Scientist: The target is a DUF2288 domain-containing protein from Cellvibrionales, and the binder is an antibody Fv.

Target: MDRDELNIQTAKISWKELEIFFAKGSAIYVSSKLDLIDVGLEIFLDNKIKIKQWISDDMVSKVSDYQAEAWTNSDATLWSLVIKPWVLVQPLKVTSFHGENKN

Starting design: VH: QVQLLQSGAELVRPGSSVKISCKASGYTFTSYDMHWVKQRPGQGLEWIGQIDPSDGETHYNGNFRDKATLTADKSSSTAYMHLSSLTSEDSAVYFCARTKVLLFQLDYWGQGTLVTVSA VL: DIQMTQSPASLSVSVGETVTITCRASENVGFDLIWYQQKQGKSPQLLVYAADNLADGVPSRFSGSGSGTQYSLKINSLQSEDFGSYYCQHSLKKVLTFGAGTKLEIK

Modelled complex:
Amino acid sequence: MDRDELNIQTAKISWKELEIFFAKGSAIYVSSKLDLIDVGLEIFLDNKIKIKQWISDDMVSKVSDYQAEAWTNSDATLWSLVIKPWVLVQPLKVTSFHGENKN
Amino acid sequence: QVQLLQSGAELVRPGSSVKISCKASGYTFTSYDMHWVKQRPGQGLEWIGQIDPSDGETHYNGNFRDKATLTADKSSSTAYMHLSSLTSEDSAVYFCARTKVLLFQLDYWGQGTLVTVSA
Amino acid sequence: DIQMTQSPASLSVSVGETVTITCRASENVGFDLIWYQQKQGKSPQLLVYAADNLADGVPSRFSGSGSGTQYSLKINSLQSEDFGSYYCQHSLKKVLTFGAGTKLEIK
């Protein structure tokens, strides 16, 4: 498993199609501040140090009920990457005049 | 190849203590948490606790908080479990097992160490 | 804390039969349900993780299923090497809990 293989597997997917993974508990939020493919690689490699740091910094977490509701209400499309058994989901970056790039 | 090699069987007297070792090889010892599991003869599995070898942080099953003490030695890639104030209820096979970060699945297990507390 | 109720406690079956073992949690354990196989006199071995994912080297006759509070392990066309004990496990807030186990015996 290398970066090029993961990049090919990365796709824009509607939240409606991802909701089943949220309901199952396998959907993992990845902050738009991180490179989704780098996160996928470290999870695949089971890198405890990096993963624990990202969780502590609230950059990686299970998708919350609040996030899921917001994405449902907005008919969101997200970046998706499967690292079995997880489905990583990352908000699309938005260009904004007035706010932080958080989703 | 990942291997967890435990110390040999122990025959001990009530009221004494024992220290069991679990030597890891084939992977980076500090990158995975180590767990300990008790199995009494003919009975099921009971989780004792875990240790993070990188910093020594531990978490225990409440039933074992006054019974077991977990330590790890990074230089020898060895985890230890100390059992104190032994009684016949402590006679069991004890396993060490390694876990992944996100799922707490015990993917590799030691061969087990039989502890017999003779009355 | 979470209680795990595993059933049946034992089962006497013949080679070639299909068996289902169930594990019920007292509250929603979500994705973090794991199955282990333990053959007589051996260490437990990882069989299924994340409810329905087979560990490496596990034959396809094994399958896991379920969600929420109810989970099952199914063995299609049982083989002689499948006899032994089976345990479910979950984890919540770094606490691991095992089911009481199911002993699968040859009839």

How does the antibody sit?

Colleague: All structures and outcomes here come from computation, not experiment. With each chain numbered sequentially, heavy D33 and D52 form salt bridges to target K48, and D52 also reaches target K52. In CDR-H3, heavy V101, L102 and L103 cover a hydrophobic patch made of target I43, I51, P85 and W86. Light F31 lies between that patch and the target's K24–S26 stretch, while light D32 and D52 pair with target K62 and K24, respectively. This design is our template until a variant outranks it.

Scientist: The first round is heavy S31→N / heavy L102→F / light F31→S. The serine grazes target K48, the leucine rests on I43, I51 and W86, and the phenylalanine spans K24–S26, P85 and W86. What happens?

Colleague: Predicted binding is essentially unchanged, so the template stays. Heavy N31 remains peripheral, while heavy F102 additionally reaches target I55 and V60. Light S31 gives up most of the ring's packing but hydrogen-bonds to the backbone of target K24 and G25. Elsewhere, heavy Y32, E57 and K100 gain polar contacts. Gains and losses may cancel.

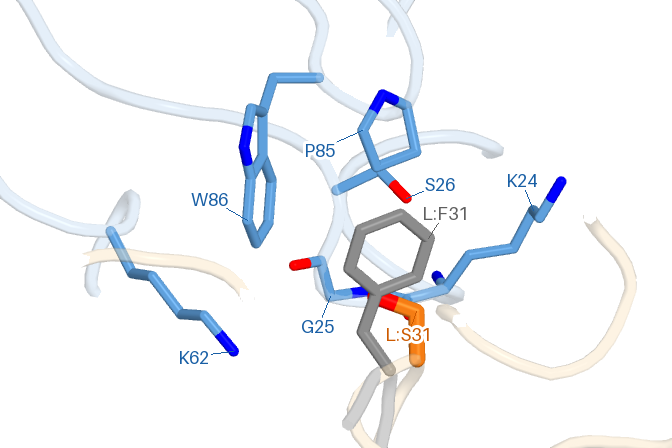
Light F31→S, with the old side chain gray, the new one orange, and target residues including K24, G25 and W86 blue. Each close-up shows one of several predicted models, with close polar atoms joined by dashes; some don't hold up in repeat predictions, and the text doesn't count them.

Scientist: What about heavy S31→W / heavy L102→P / heavy L103→W? Both leucines touch target W86, and L103 also meets P85.

Colleague: The calculation strongly disfavors it and gives no reliable pose. Proline restricts the backbone and tryptophan adds bulk, so CDR-H3 may no longer fit the patch.

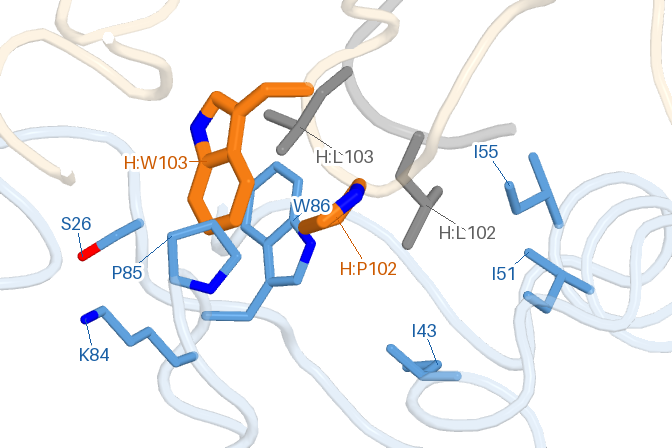
Heavy L102→P / heavy L103→W, overlaid on the template's pose beside target I43, I51, P85 and W86.

Scientist: Next is heavy D52→S / heavy S54→I / light F31→Y. The aspartate bridges target K48 and K52, the serine skims K48, and the ring lies against G25 and W86.

Colleague: It ranks lower, and its placement is uncertain. Losing an acid beside two lysines is a plausible cause, though tyrosine's added hydroxyl could also be hard to accommodate.

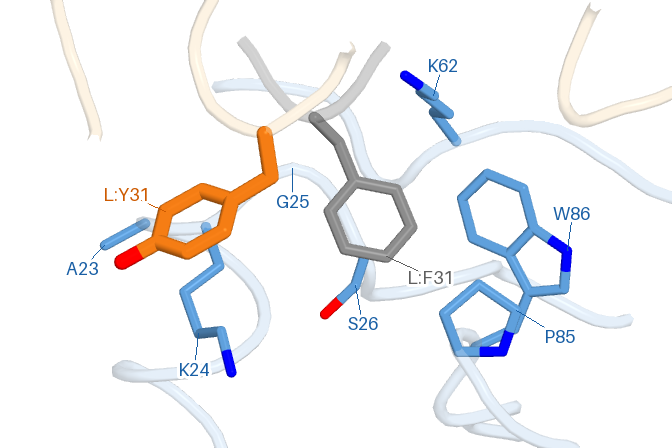
Light F31→Y among target K24, G25, S26, P85 and W86.

Scientist: And heavy S31→T / light D32→E / light Y49→H? The original residues respectively brush target K48, pair with K62 and lean on P85.

Colleague: Predicted binding is reduced, with no dependable structure to inspect. Glutamate keeps the charge but is longer, which might misalign the salt bridge, and histidine offers the proline a smaller, more polar ring.

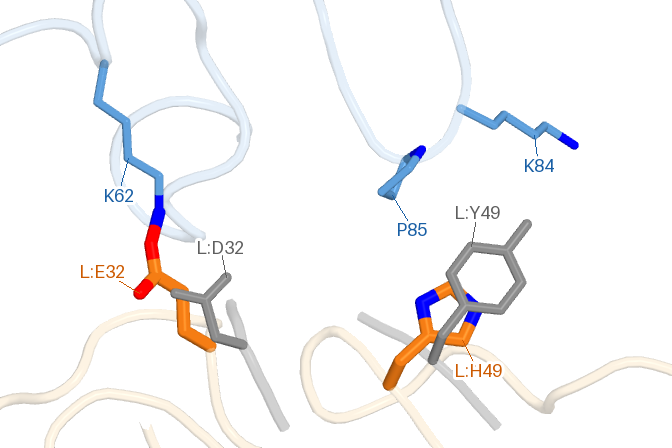
Light D32→E / light Y49→H beside target K62, K84 and P85.

Scientist: Heavy D33→L / heavy S54→G / heavy L102→E changes an acid paired with target K48, a serine near it, and the leucine on I43, I51 and W86. How does it fare?

Colleague: It ranks far lower, and the pose is unresolved. It removes a salt bridge and brings a charge to a hydrophobic surface, either of which could be costly.

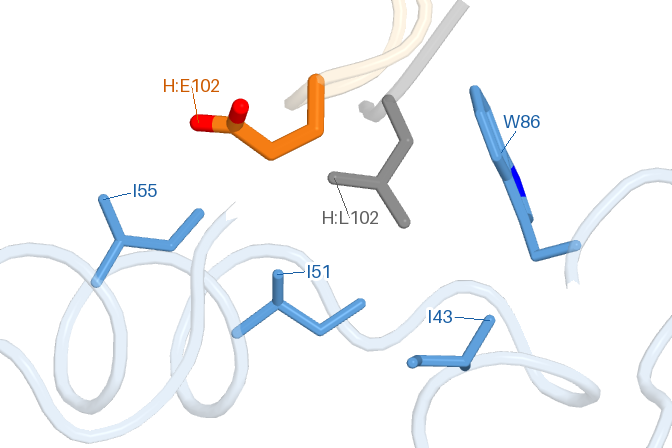
Heavy L102→E with target I43, I51, I55 and W86.

Scientist: Then comes heavy S31→G / heavy S54→V. Both serines make only glancing contact with target K48.

Colleague: This pair is favored by the calculation and becomes the template. Heavy G31 and V54 still only graze target K48, with G31 also near D46, so the contacts don't explain the gain.

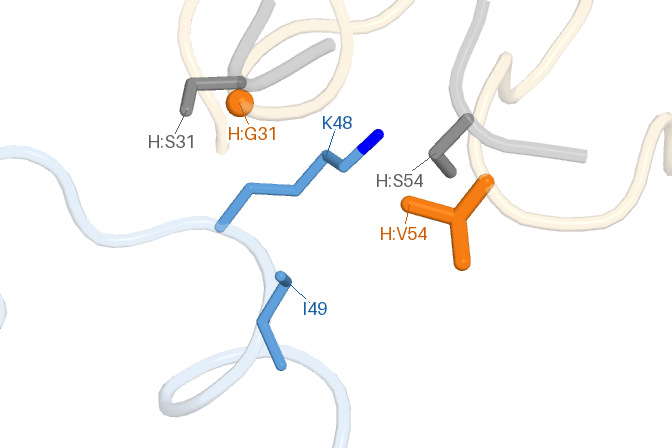
Heavy S31→G / heavy S54→V near target K48 and I49.

Scientist: From there, what of heavy D52→Q / heavy V54→D / heavy V101→I? D52 pairs with target K48 and K52, V54 skims K48, and V101 presses against K48 and I51.

Colleague: Predicted binding is reduced, and the new contacts can't be assigned. An acid at heavy 54 may not replace the one lost at 52, or isoleucine may crowd the target helix.

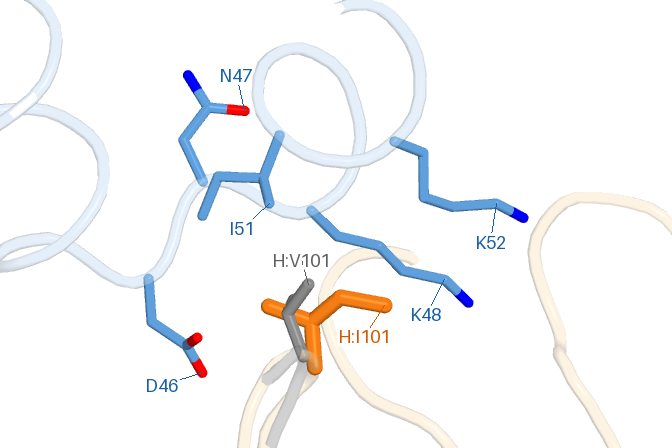
Heavy V101→I beside target D46, K48, I51 and K52.

Scientist: Consider heavy Y32→H / light D32→L / light Y49→G. The heavy tyrosine brushes target D46 and K48, while the light residues engage target K62 and P85.

Colleague: That ranks much lower, without a trustworthy pose. Leucine cannot form a salt bridge and glycine has no side chain to cover the proline, so the light mutations are the likelier causes.

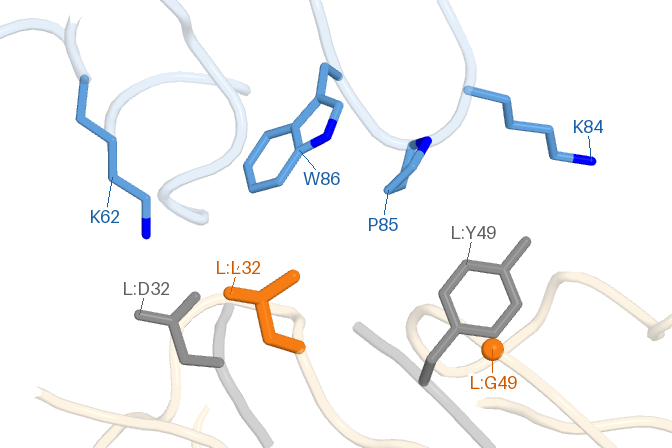
Light D32→L / light Y49→G with target K62, K84, P85 and W86.

Scientist: How about heavy V101→N / heavy L103→K? The valine sits against target K48 and I51, the leucine by W86.

Colleague: Predicted binding is sharply reduced, and no clear arrangement emerges. Hydrophobic packing is probably lost, and the added positive charge may suit this lysine-rich surface poorly.

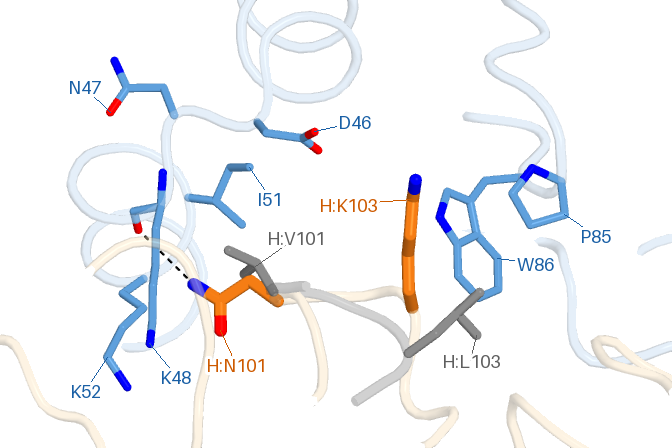
Heavy V101→N / heavy L103→K near target K48, I51, P85 and W86.

Scientist: Another round brings heavy T30→A / heavy Y32→L / heavy L103→H. T30 has a backbone hydrogen bond with target K48, Y32 lies at the rim, and L103 contacts target W86.

Colleague: It is strongly disfavored, with the geometry left in doubt. Alanine could keep a backbone bond, so I suspect histidine's fit beside W86 or the loss of the tyrosine.

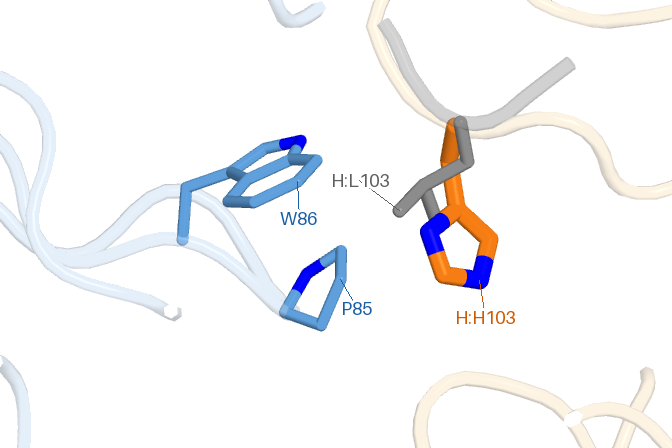
Heavy L103→H next to target P85 and W86.

Scientist: And heavy G31→Y / heavy L102→P / light F31→L? The glycine hardly reaches target D46 and K48, whereas the other two both lie against W86.

Colleague: It ranks far below the template and cannot be placed with confidence. Both variants with proline at heavy 102 fare badly, suggesting loop distortion, but both also put a large aromatic at heavy 31.

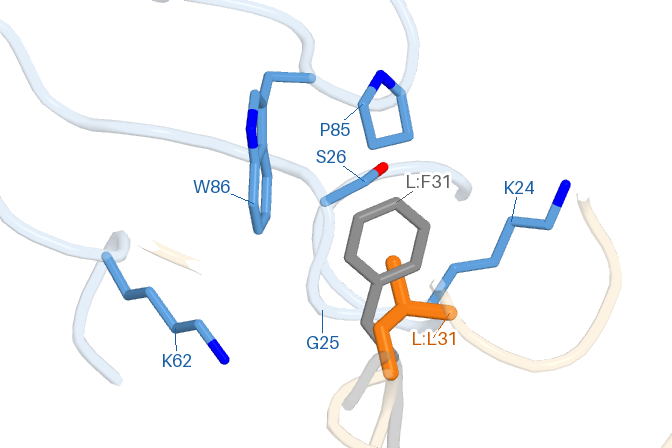
Light F31→L among target K24, G25, S26, P85 and W86.

Scientist: What does heavy T30→F / heavy D33→R do? T30 bonds to target K48 through the backbone, and in this template D33 pairs with both K48 and K52.

Colleague: Predicted binding is greatly reduced. There is no firm pose, but swapping an acid for arginine probably turns attraction to those lysines into repulsion.

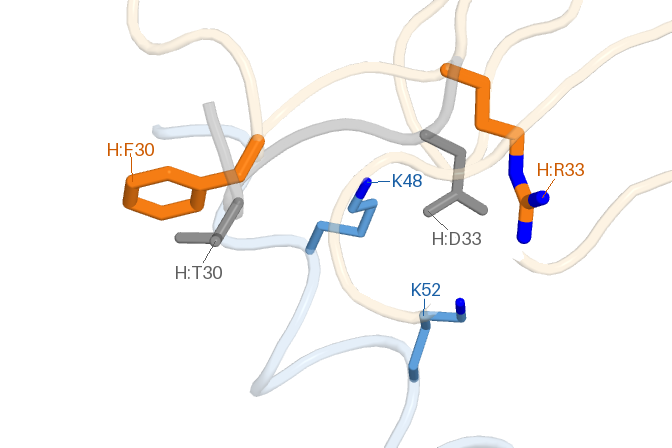
Heavy T30→F / heavy D33→R beside target K48 and K52.

Scientist: Now heavy Y32→H / heavy K100→R / light G30→K. The tyrosine skirts target D46 and K48, the lysine rests against D46, and the glycine just reaches K24.

Colleague: This ranks higher, and all three mutations enter the template. Heavy H32 stays marginal, heavy R100 lies against target D46, and light K30 brushes target K24, G25, K62 and D65. Basic side chains near the target's aspartates may help, but the contacts change too little to settle it.

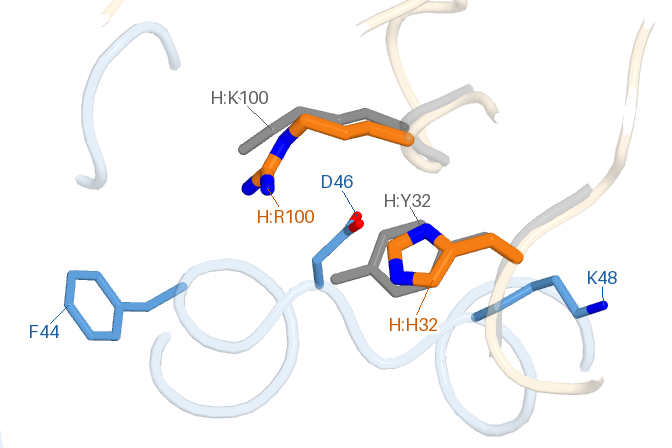
Heavy Y32→H / heavy K100→R with target F44, D46 and K48.

Scientist: Heavy R100→L / heavy L102→H changes that partner of target D46 and the leucine on I43, I51 and W86. What is the result?

Colleague: The calculation heavily disfavors it, leaving the pose undetermined. Target D46 would lose a positive neighbor, and histidine is probably too polar for the isoleucine patch.

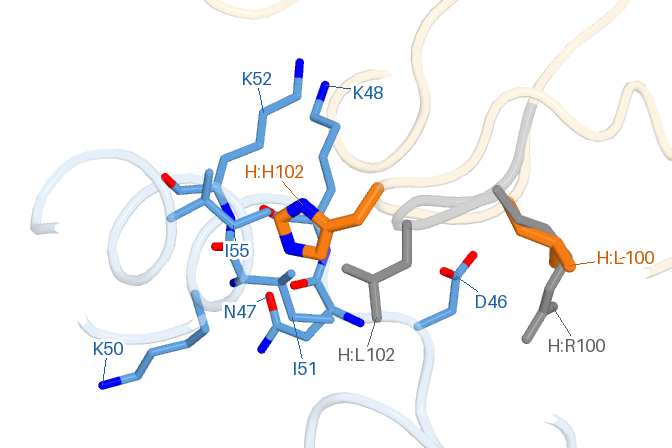
Heavy R100→L / heavy L102→H, superimposed on the template's pose near target D46, I51 and I55.

Scientist: What about heavy L103→T / light D52→E / light N53→Y? At present the leucine touches target W86, the aspartate pairs with K24, and the asparagine meets K84.

Colleague: Predicted binding is improved, making this the template. Heavy T103 contacts target P85 and W86, light E52 keeps the salt bridge, and light Y53 covers target K84 and P85. Fuller packing around that loop may be responsible, though no mutation is tested alone.

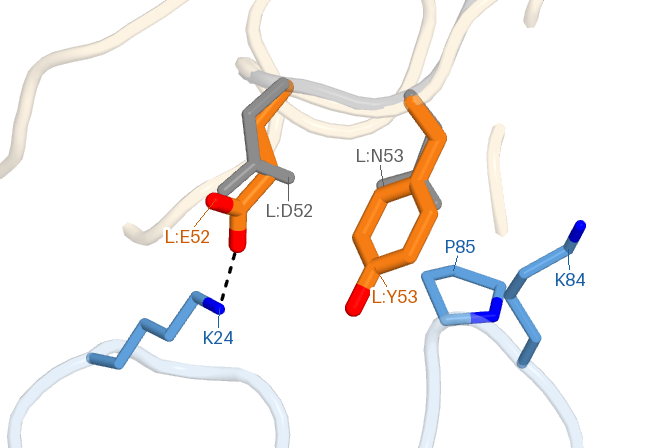
Light D52→E / light N53→Y beside target K24, K84 and P85.

Scientist: And heavy V54→Y / heavy V101→E / light L92→S? V54 now rests on target I49. V101 contacts target D46, K48 and I51, with a backbone hydrogen bond to D46. L92 has no consistent target partner.

Colleague: The calculation favors it, and the mutations are kept. Heavy Y54 stays on target I49, and light S92 still lacks a steady contact. Heavy E101 retains the backbone bond and lies along target K48, I51 and K52, while light K30 gains a salt bridge to target D65. Glutamate may suit the nearby lysines even without a salt bridge, but its share of the gain is unknown.

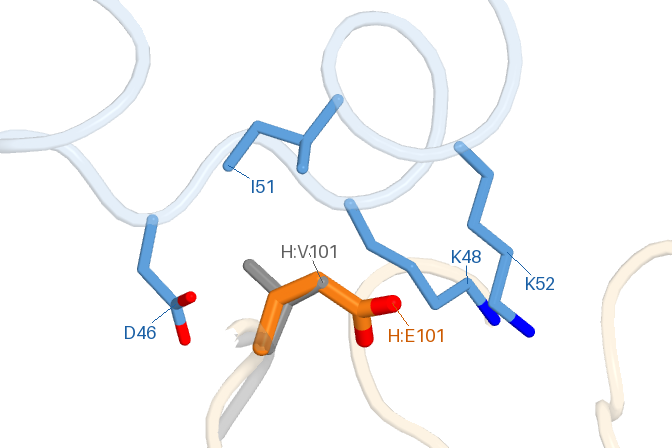
Heavy V101→E among target D46, K48, I51 and K52.

Scientist: Which design comes out on top?

Colleague: That last one, which ranks far higher than the start. It carries heavy S31→G / Y32→H / S54→Y / K100→R / V101→E / L103→T and light G30→K / D52→E / N53→Y / L92→S.

Final design: VH: QVQLLQSGAELVRPGSSVKISCKASGYTFTGHDMHWVKQRPGQGLEWIGQIDPYDGETHYNGNFRDKATLTADKSSSTAYMHLSSLTSEDSAVYFCARTRELTFQLDYWGQGTLVTVSA VL: DIQMTQSPASLSVSVGETVTITCRASENVKFDLIWYQQKQGKSPQLLVYAAEYLADGVPSRFSGSGSGTQYSLKINSLQSEDFGSYYCQHSSKKVLTFGAGTKLEIK

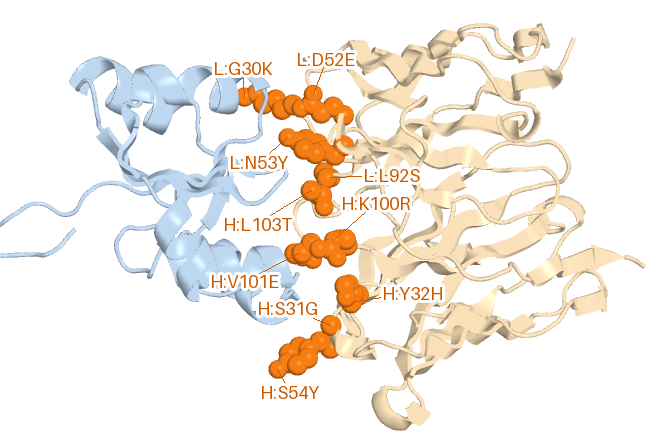
The final complex, with the target pale blue, the binder pale orange, and side chains that differ from the start as orange spheres.

Scientist: So what does this target want from a binder?

Colleague: The predictions favor a hydrophobic center ringed by matched charges. At the center, heavy L102 covers target I43, I51 and W86, and phenylalanine appears tolerated there. Light F31, Y49 and Y53 surround target P85 with aromatic rings, joined by leucine or threonine at heavy 103.

Around that, the favored design keeps aspartates at heavy 33 and 52 for target K48 and K52, and acids at light 32 and 52 for target K62 and K24. Heavy R100 and light K30 answer target D46 and D65. Heavy 30 and 101 supply backbone hydrogen bonds, with valine or glutamate fitting at 101.

The calculation disfavors variants that remove the acids at heavy 33, heavy 52 or light 32, put proline or a polar residue at heavy 102, or put tryptophan, lysine or histidine at heavy 103. Because the mutations always come in groups, each single-position preference remains an inference.